A tyrosine on one of the target's helices lay in the middle of the site, its ring touched by several side chains of the starting binder. The target was a DUF357 domain-containing protein from a Candidatus Aenigmatarchaeota archaeon, and the binder was a helical minibinder of 89 residues.

Target sequence: MPETEKQLKKETDKWLKKLKETASRIVILNDSEKVRNSVENIHAYIKDSEHFIEKKDFIRAFEAVVYAWGILETCERLDLIKTKNTI

Starting binder: MSKREELIAAVLEELEDLLEKFFDIFDVDEERRKELKKELRKEISRMLELAFENIGNGEEIIEKLRKGFRSGVKEQLSGFRFLRRFLRR

Predicted starting complex, target first:
């Protein structure tokens, strides 16, 4: 297994861990079918990343994490969702 | 421009293409799109720079990442699923 693929896995795992924790704190601010679907897409990309990690396809795993982050950050900046600390 | 900088630019371009479809769905006006892409470019670029610094300058992995983000497989897994959920409504 190439050393660079091991490093990509490590970085993907780090991003994925933070993404899962952040996504678990999503609060929908604009409750609509479009926003609910966007939140579902975030979780679907998270599951895709986990699937690709299990398959040792770390490139596709990293891509899925990047897209999930992009959707999450966009939804938050559009005030469609927020991510709250647990309190 | 270094290979790492080219990869980061390519990733941001592909992400912004995906986000344009998202902006269309939510009817985001042009000025707001410019602001959002600027903010997201800054944040995601910073995260990618940190991530790729830890991976180093492995040109093989950088090239594979570039091809992955531009391949039809990426569109099938990310873009198609994204559009399908919105069109499903």
């Amino acid at each position: 297994m190439p050393e660079t693929e091991k490093q990509l896995k490590k970085e993907t795992d780090k991003w994925l861990k933070k993404l899962k924790e952040t996504a678990s704190r999503i609060v929908i601010l604009n409750d609509s079918e479009k926003v609910r679907n966007s939140v579902e897409n975030i979780h679907a990309y998270i599951k895709d990343s986990e699937h690709f990690i299990e398959k040792k396809d770390f490139i596709r795993a990293f891509e899925a994490v990047v897209y999930a982050w992009g959707i999450l950050e966009t939804c938050e900046r559009l005030d469609l969702i927020k991510t709250k600390n647990t309190i | 421009m270094s290979k790492r900088e080219e990869l980061i630019a390519a990733v941001l371009e592909e992400l912004e293409d995906l986000l344009e479809k998202f902006f269309d769905i939510f009817d985001v006006d042009e000025e707001r799109r410019k602001e959002l892409k600027k903010e997201l470019r800054k944040e995601i670029s910073r995260m990618l720079e940190l991530a790729f610094e830890n991976i180093g300058n492995g040109e093989e992995i950088i090239e594979k990442l570039r091809k992955g983000f531009r391949s039809g497989v990426k569109e099938q897994l990310s873009g198609f699923r994204f559009l399908r959920r919105f069109l499903r409504r």

Every structure and outcome here was computed, and nothing was measured. Each mutant was made from the best design so far, called the parent, and compared with it. Swaps came in pairs, always in the binder, so neither could be judged alone.

## L48→F and G79→A

L48, on the binder's second helix, rested against target F62, while G79, on the fourth, grazed target Y45. The mutant was predicted to impair binding and was dropped. It had no reliable placement on the target. Both swaps added bulk, so crowding was a possible cause.

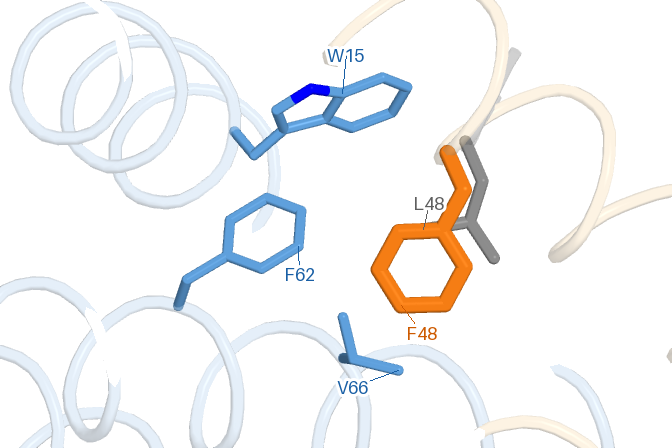
L48→F near target W15, F62 and V66, with the old side chain gray, the new one orange and target residues blue. Each close-up shows one of several predicted models, with close polar atoms joined by dashes; the text counts only contacts that most of the models share.

## F26→H and L40→T

F26, on the first helix, lay against target K34, V35 and L80, and L40, on the second, against target E73. This mutant came out far ahead in the prediction and became the parent.

H26 kept the phenylalanine's neighbors and added a hydrogen bond to target S38, while T40 only brushed target T74. Binder D27 gained a salt bridge to target K34, and binder L18 and F22 reached target Y45 and I71, respectively. Histidine probably suited this partly polar spot by offering a flat ring that could also hydrogen-bond. Removing a greasy leucine from beside a glutamate may have helped too.

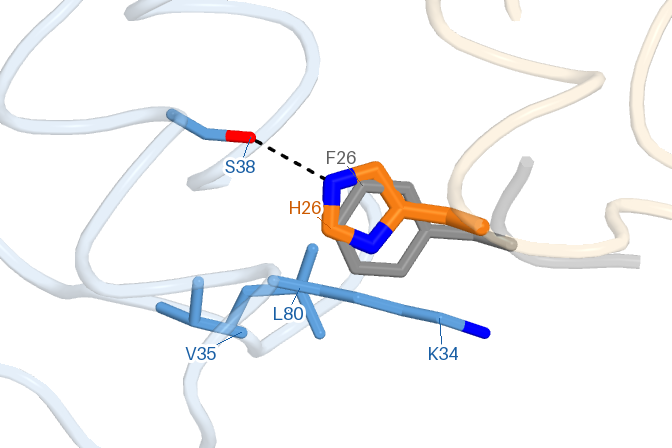
F26→H beside target K34, V35, S38 and L80.

## R32→W and A51→H

On the second helix, R32 hydrogen-bonded to the backbone of target R77, and A51 nestled against target E11 and W15. The swaps were predicted to impair binding severely, and no dependable pose emerged. Tryptophan may have been unable to replace arginine's long, flexible hydrogen-bond donor, or histidine may have overfilled the alanine's space.

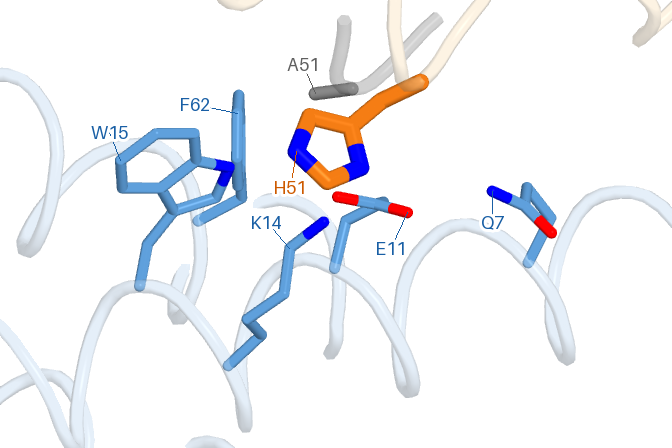
A51→H laid onto the parent's pose, near target Q7, E11, K14, W15 and F62.

## L18→V and G68→H

L18, on the first helix, touched target Y45, Y67 and I71. G68, on the third, made a backbone hydrogen bond to target R60. Together the swaps were predicted to improve binding greatly, and both were carried into a new parent.

V18 gave up Y45 but kept Y67 and I71. H68 lay across target I59, R60 and E63 and hydrogen-bonded to E63. Binder E14, L19 and Q76 picked up target Y67, I71 and R60, respectively, although binder V73 lost R60. The histidine probably filled room that glycine had left empty, and the smaller valine may have let the first helix settle closer.

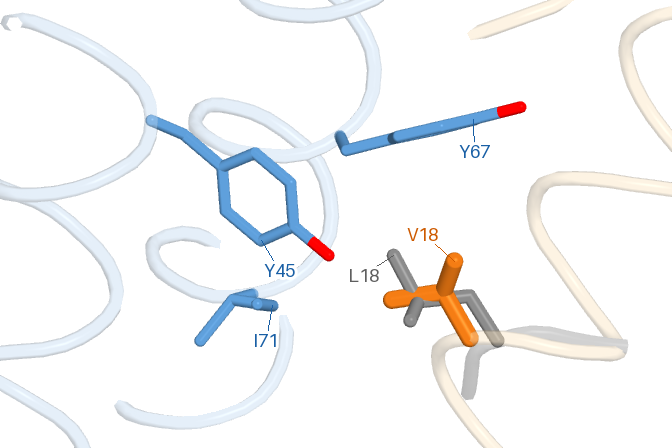
L18→V beside target Y45, Y67 and I71.

## I62→L and L65→F

On the third helix, I62 had no lasting target contact, while L65 leaned on target L8 and I59. The mutant came out behind in the prediction, so the parent stayed.

L62 remained off the interface, and F65 added target F62 to the leucine's neighbors. However, binder F22, Q76 and L77 lost target S38, R60 and D48, respectively. The larger ring may have gained its contact at the expense of the fit elsewhere.

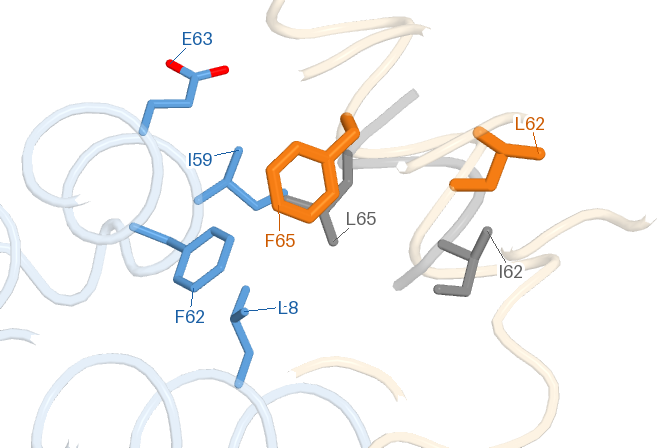
L65→F and I62→L, with target L8, I59, F62 and E63.

## L36→V and G56→D

L36, on the second helix, sat against target R77 and L78, whereas G56, in the following loop, had no regular partner. The prediction put this mutant far behind the parent.

V36 added target T74, and D56 hydrogen-bonded to target T4 and Q7. But the pose shifted, parting binder E14 from target Y67, and binder V18 and L19 from target I71. The new polar bonds apparently could not make up for the first helix's lost packing.

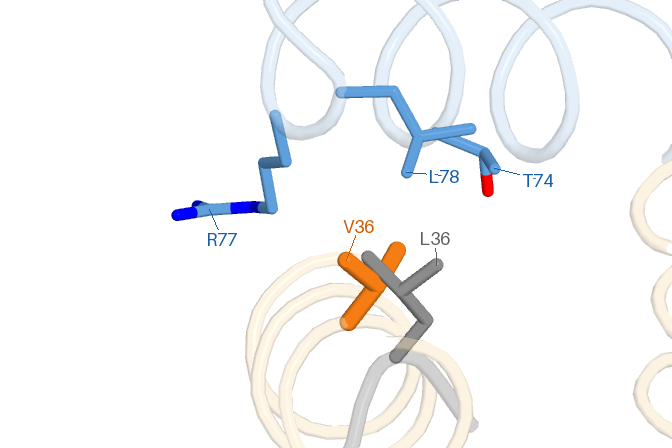
L36→V beside target T74, R77 and L78.

## I61→V and H68→G

I61, on the third helix, touched target T4, L8 and I59. H68 covered target I59, R60 and E63, with its hydrogen bond to E63. Shrinking both was predicted to impair binding sharply.

V61 held only T4, and G68 returned to its backbone bond with R60. Binder M47 and A51 also lost target W69 and W15, respectively. The result fitted a useful role for H68, though the shorter side chain at 61 could also have been responsible.

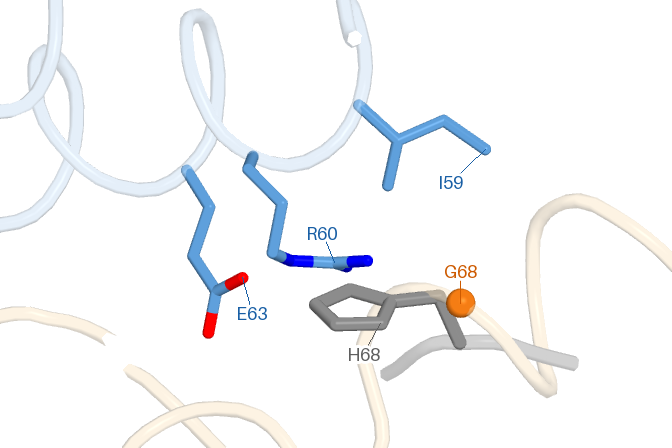
H68→G beside target I59, R60 and E63.

## L15→W and H26→N

On the first helix, L15 lay over target Y67 and G70, while H26 touched target K34, V35 and L80 and bonded to S38. This pair came out far behind in the prediction, with no trustworthy pose. A leucine lying against a glycine is close to the target's backbone, so tryptophan probably lacked room. Asparagine also gave up the ring that phenylalanine and histidine had both supplied.

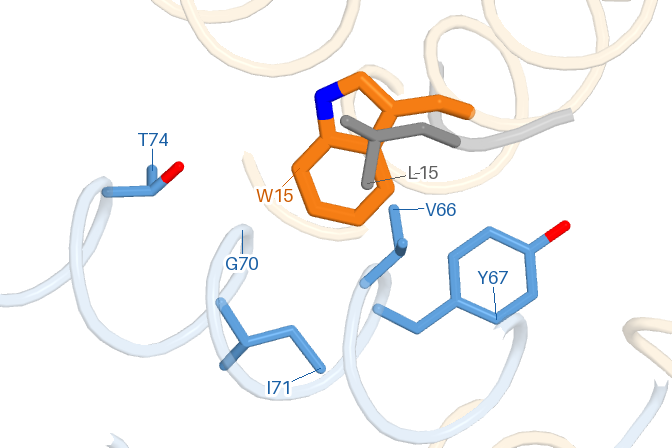
L15→W near target V66, Y67, G70, I71 and T74.

## E14→W and Q76→D

E14, on the first helix, touched target Y67, and Q76, in the loop before the fourth helix, touched target R60. The swaps were predicted to impair binding heavily.

W14 spread over target E63, V66 and Y67, and D76 formed a salt bridge with R60. Meanwhile binder H68, K74 and L77 lost target R60, Y67 and Y45, respectively. Either swap might have displaced the loop, at a cost greater than the local gains.

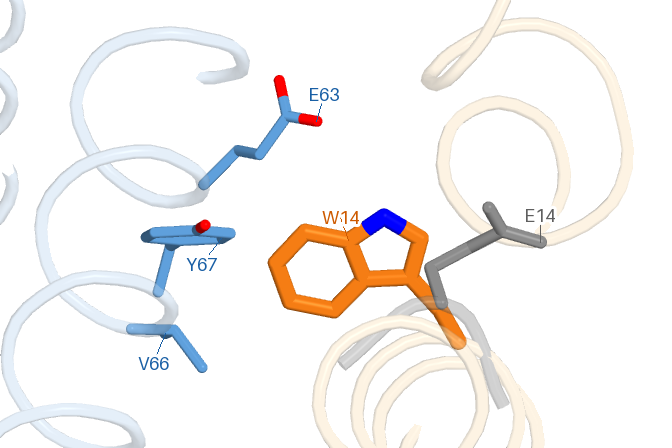
E14→W beside target E63, V66 and Y67.

## K64→V and L77→M

K64, on the third helix, only skimmed target I59. The loop residue L77 sat among target Y45, D48, F52, E63 and Y67. In the prediction, the mutant fell far behind.

V64 had no lasting contact, M77 kept only Y67, and binder V18 and L19 lost target I71. Leucine's branched shape probably filled this largely aromatic hollow better than methionine's flexible chain.

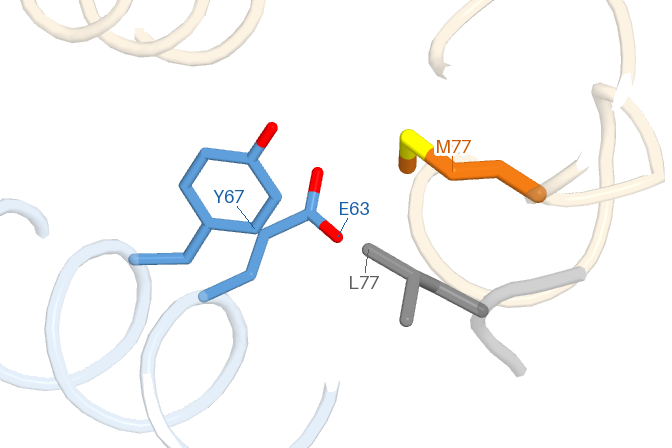
L77→M with target E63 and Y67, the parent laid onto the mutant's pose.

## I25→Y and Q76→M

I25, on the first helix, rested against target K34, and Q76 against target R60. A large impairment of binding was predicted.

Y25 stayed by K34 and hydrogen-bonded to both it and target N37, while M76 left R60 and merely grazed target E63. Binder V18 and L19 again lost target I71, and binder F22 lost target S38. The tyrosine may have pried the helix out of its seat.

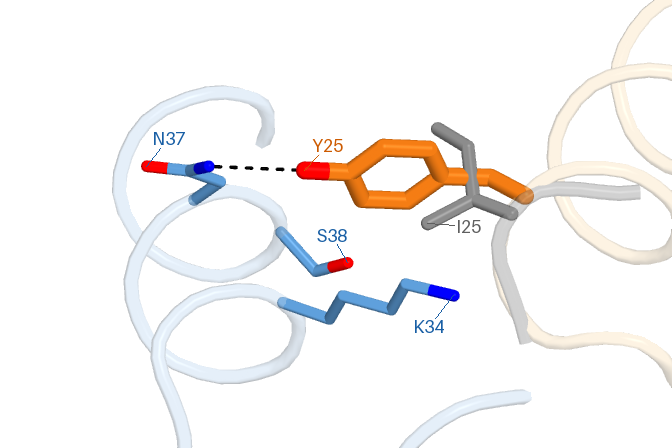
I25→Y beside target K34, N37 and S38.

## E39→D and S78→V

E39, on the second helix, formed a salt bridge with target R77. S78, on the fourth, hydrogen-bonded to target D48 through both backbone and side chain. The mutant came out about level in the prediction, and the parent was retained.

D39 preserved the salt bridge and V78 the backbone bond. A shorter acid seemed adequate, and the serine's hydroxyl appeared dispensable in this pairing.

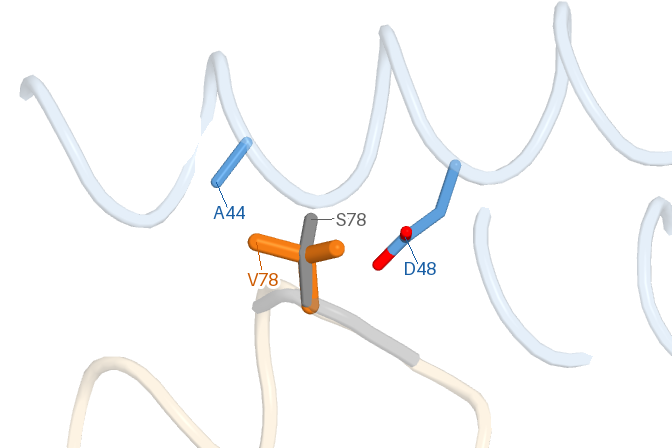
S78→V beside target A44 and D48.

## V18→Y and I55→Y

V18 touched target Y67 and I71, and I55, at the end of the second helix, touched target Q7 and L8. The two tyrosines were predicted to impair binding strongly.

Y18 traded Y67 for target Y45, and Y55 traded L8 for target E11. Binder N54 lost its hydrogen bond to E11, and binder L19 lost I71. Both spots seemed better suited to compact aliphatic side chains, in keeping with the earlier move from leucine to valine at 18.

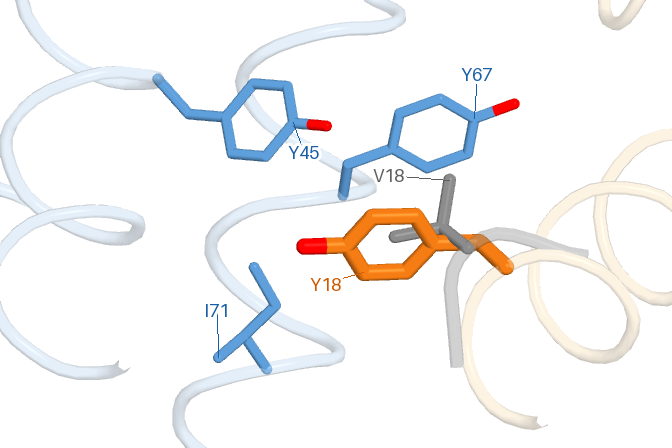
V18→Y beside target Y45, Y67 and I71.

## F22→S and Q76→L

F22, on the first helix, was surrounded by target S38, I71, T74, C75 and L78, while Q76 touched target R60. This mutant came out far behind in the prediction and could not be placed reliably. Serine probably left a mostly hydrophobic pocket empty, although every replacement of Q76 had also belonged to a losing mutant.

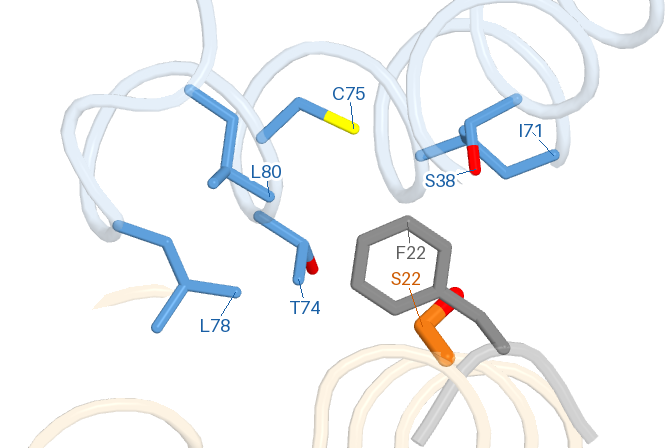
F22→S among target S38, I71, T74, C75, L78 and L80.

## E39→Y and K64→E

E39 paired with the positive charge of target R77, and K64 lightly touched target I59. Binding was predicted to be greatly impaired.

Y39 still lay against R77 but without a salt bridge, and E64 skimmed I59 as before. Binder V18, F22 and I61 lost target I71, S38 and I59, respectively. Since aspartate had been tolerated at 39, the missing negative charge was a plausible cause.

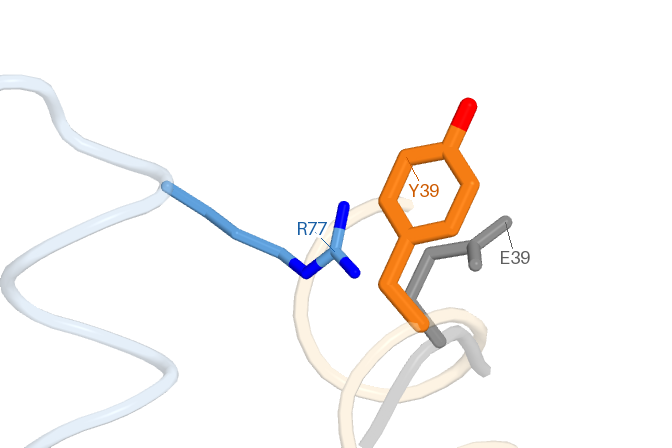
E39→Y beside target R77.

## S78→A and F86→Y

On the fourth helix, S78 hydrogen-bonded to target D48, and F86 rested on target N37. These modest swaps came out far behind in the prediction.

Neither new residue held a lasting contact. Binder K74 lost target Y67, and binder L77 lost target Y45 and D48. Valine at 78 had been tolerated, so the missing hydroxyl alone was an unlikely explanation. The region seemed to loosen, but the contacts did not show why.

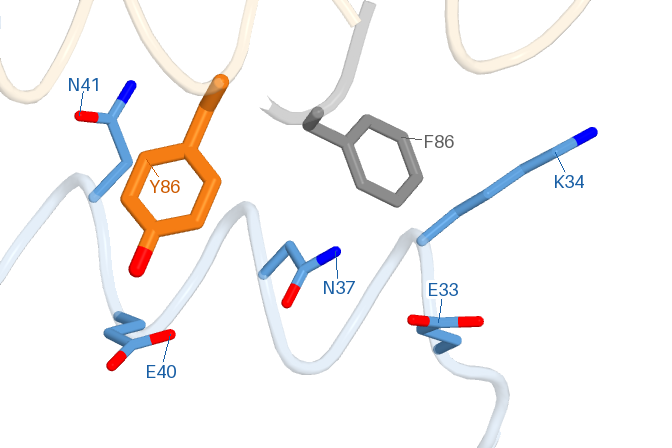
F86→Y near target E33, K34, N37, E40 and N41.

## L36→H and L65→V

L36 lay against target R77 and L78, and L65 against target L8 and I59. The pair was predicted to impair binding by a wide margin.

H36 kept the same neighbors, but V65 lost L8 and the pose shifted. Binder E14 and K74 left target Y67, and binder R32 lost its bond to the backbone of target R77. Both replacements of L36 had accompanied a shifted pose, suggesting that this leucine helped seat the binder.

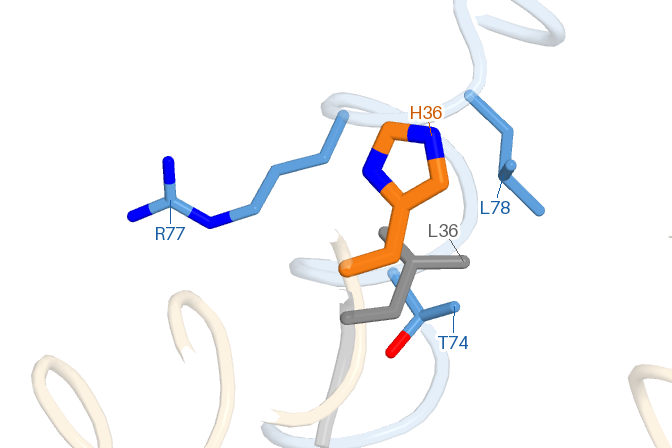
L36→H beside target T74, R77 and L78.

## The final design and its interface

The best design carried L18→V, F26→H, L40→T and G68→H. It came out far ahead of the start in the prediction, with a confidently modelled interface.

Final binder: MSKREELIAAVLEELEDVLEKFFDIHDVDEERRKELKKETRKEISRMLELAFENIGNGEEIIEKLRKHFRSGVKEQLSGFRFLRRFLRR

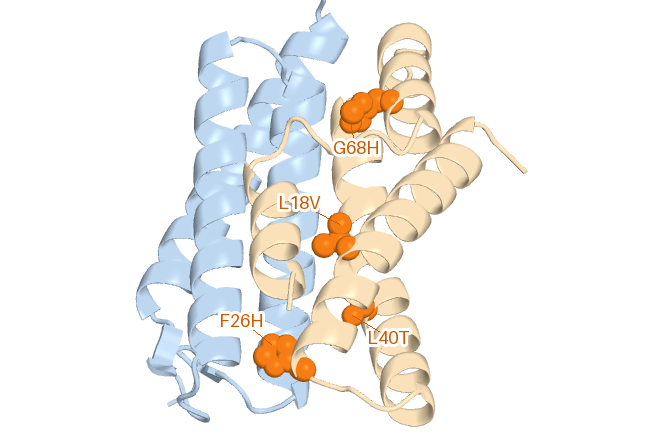
The final complex, with the target pale blue, the binder pale orange and side chains that differ from the start as orange spheres.

The predictions favored a close hydrophobic fit along target Y67, G70 and I71, supplied by binder L15, V18 and L19. They also favored a phenylalanine at binder 22, in the pocket by target C75, and a leucine at binder 77, among target Y45, F52 and Y67. Binder L36 covered target L78, while A51, I55, I61 and L65 fitted around target L8, W15 and I59.

At the more polar spots, the predictions favored histidines at binder 26 and 68, which both packed and hydrogen-bonded, to target S38 and E63 respectively. An acid at binder 39 suited target R77.

The changes to avoid, each seen only alongside another swap, were large rings in snug positions such as binder 15, 18, 48, 51 and 55, a small side chain at 22, and loss of the charge at 39. New hydrogen bonds and salt bridges did not pay off in the predictions when packing around target Y67 or I71 was lost.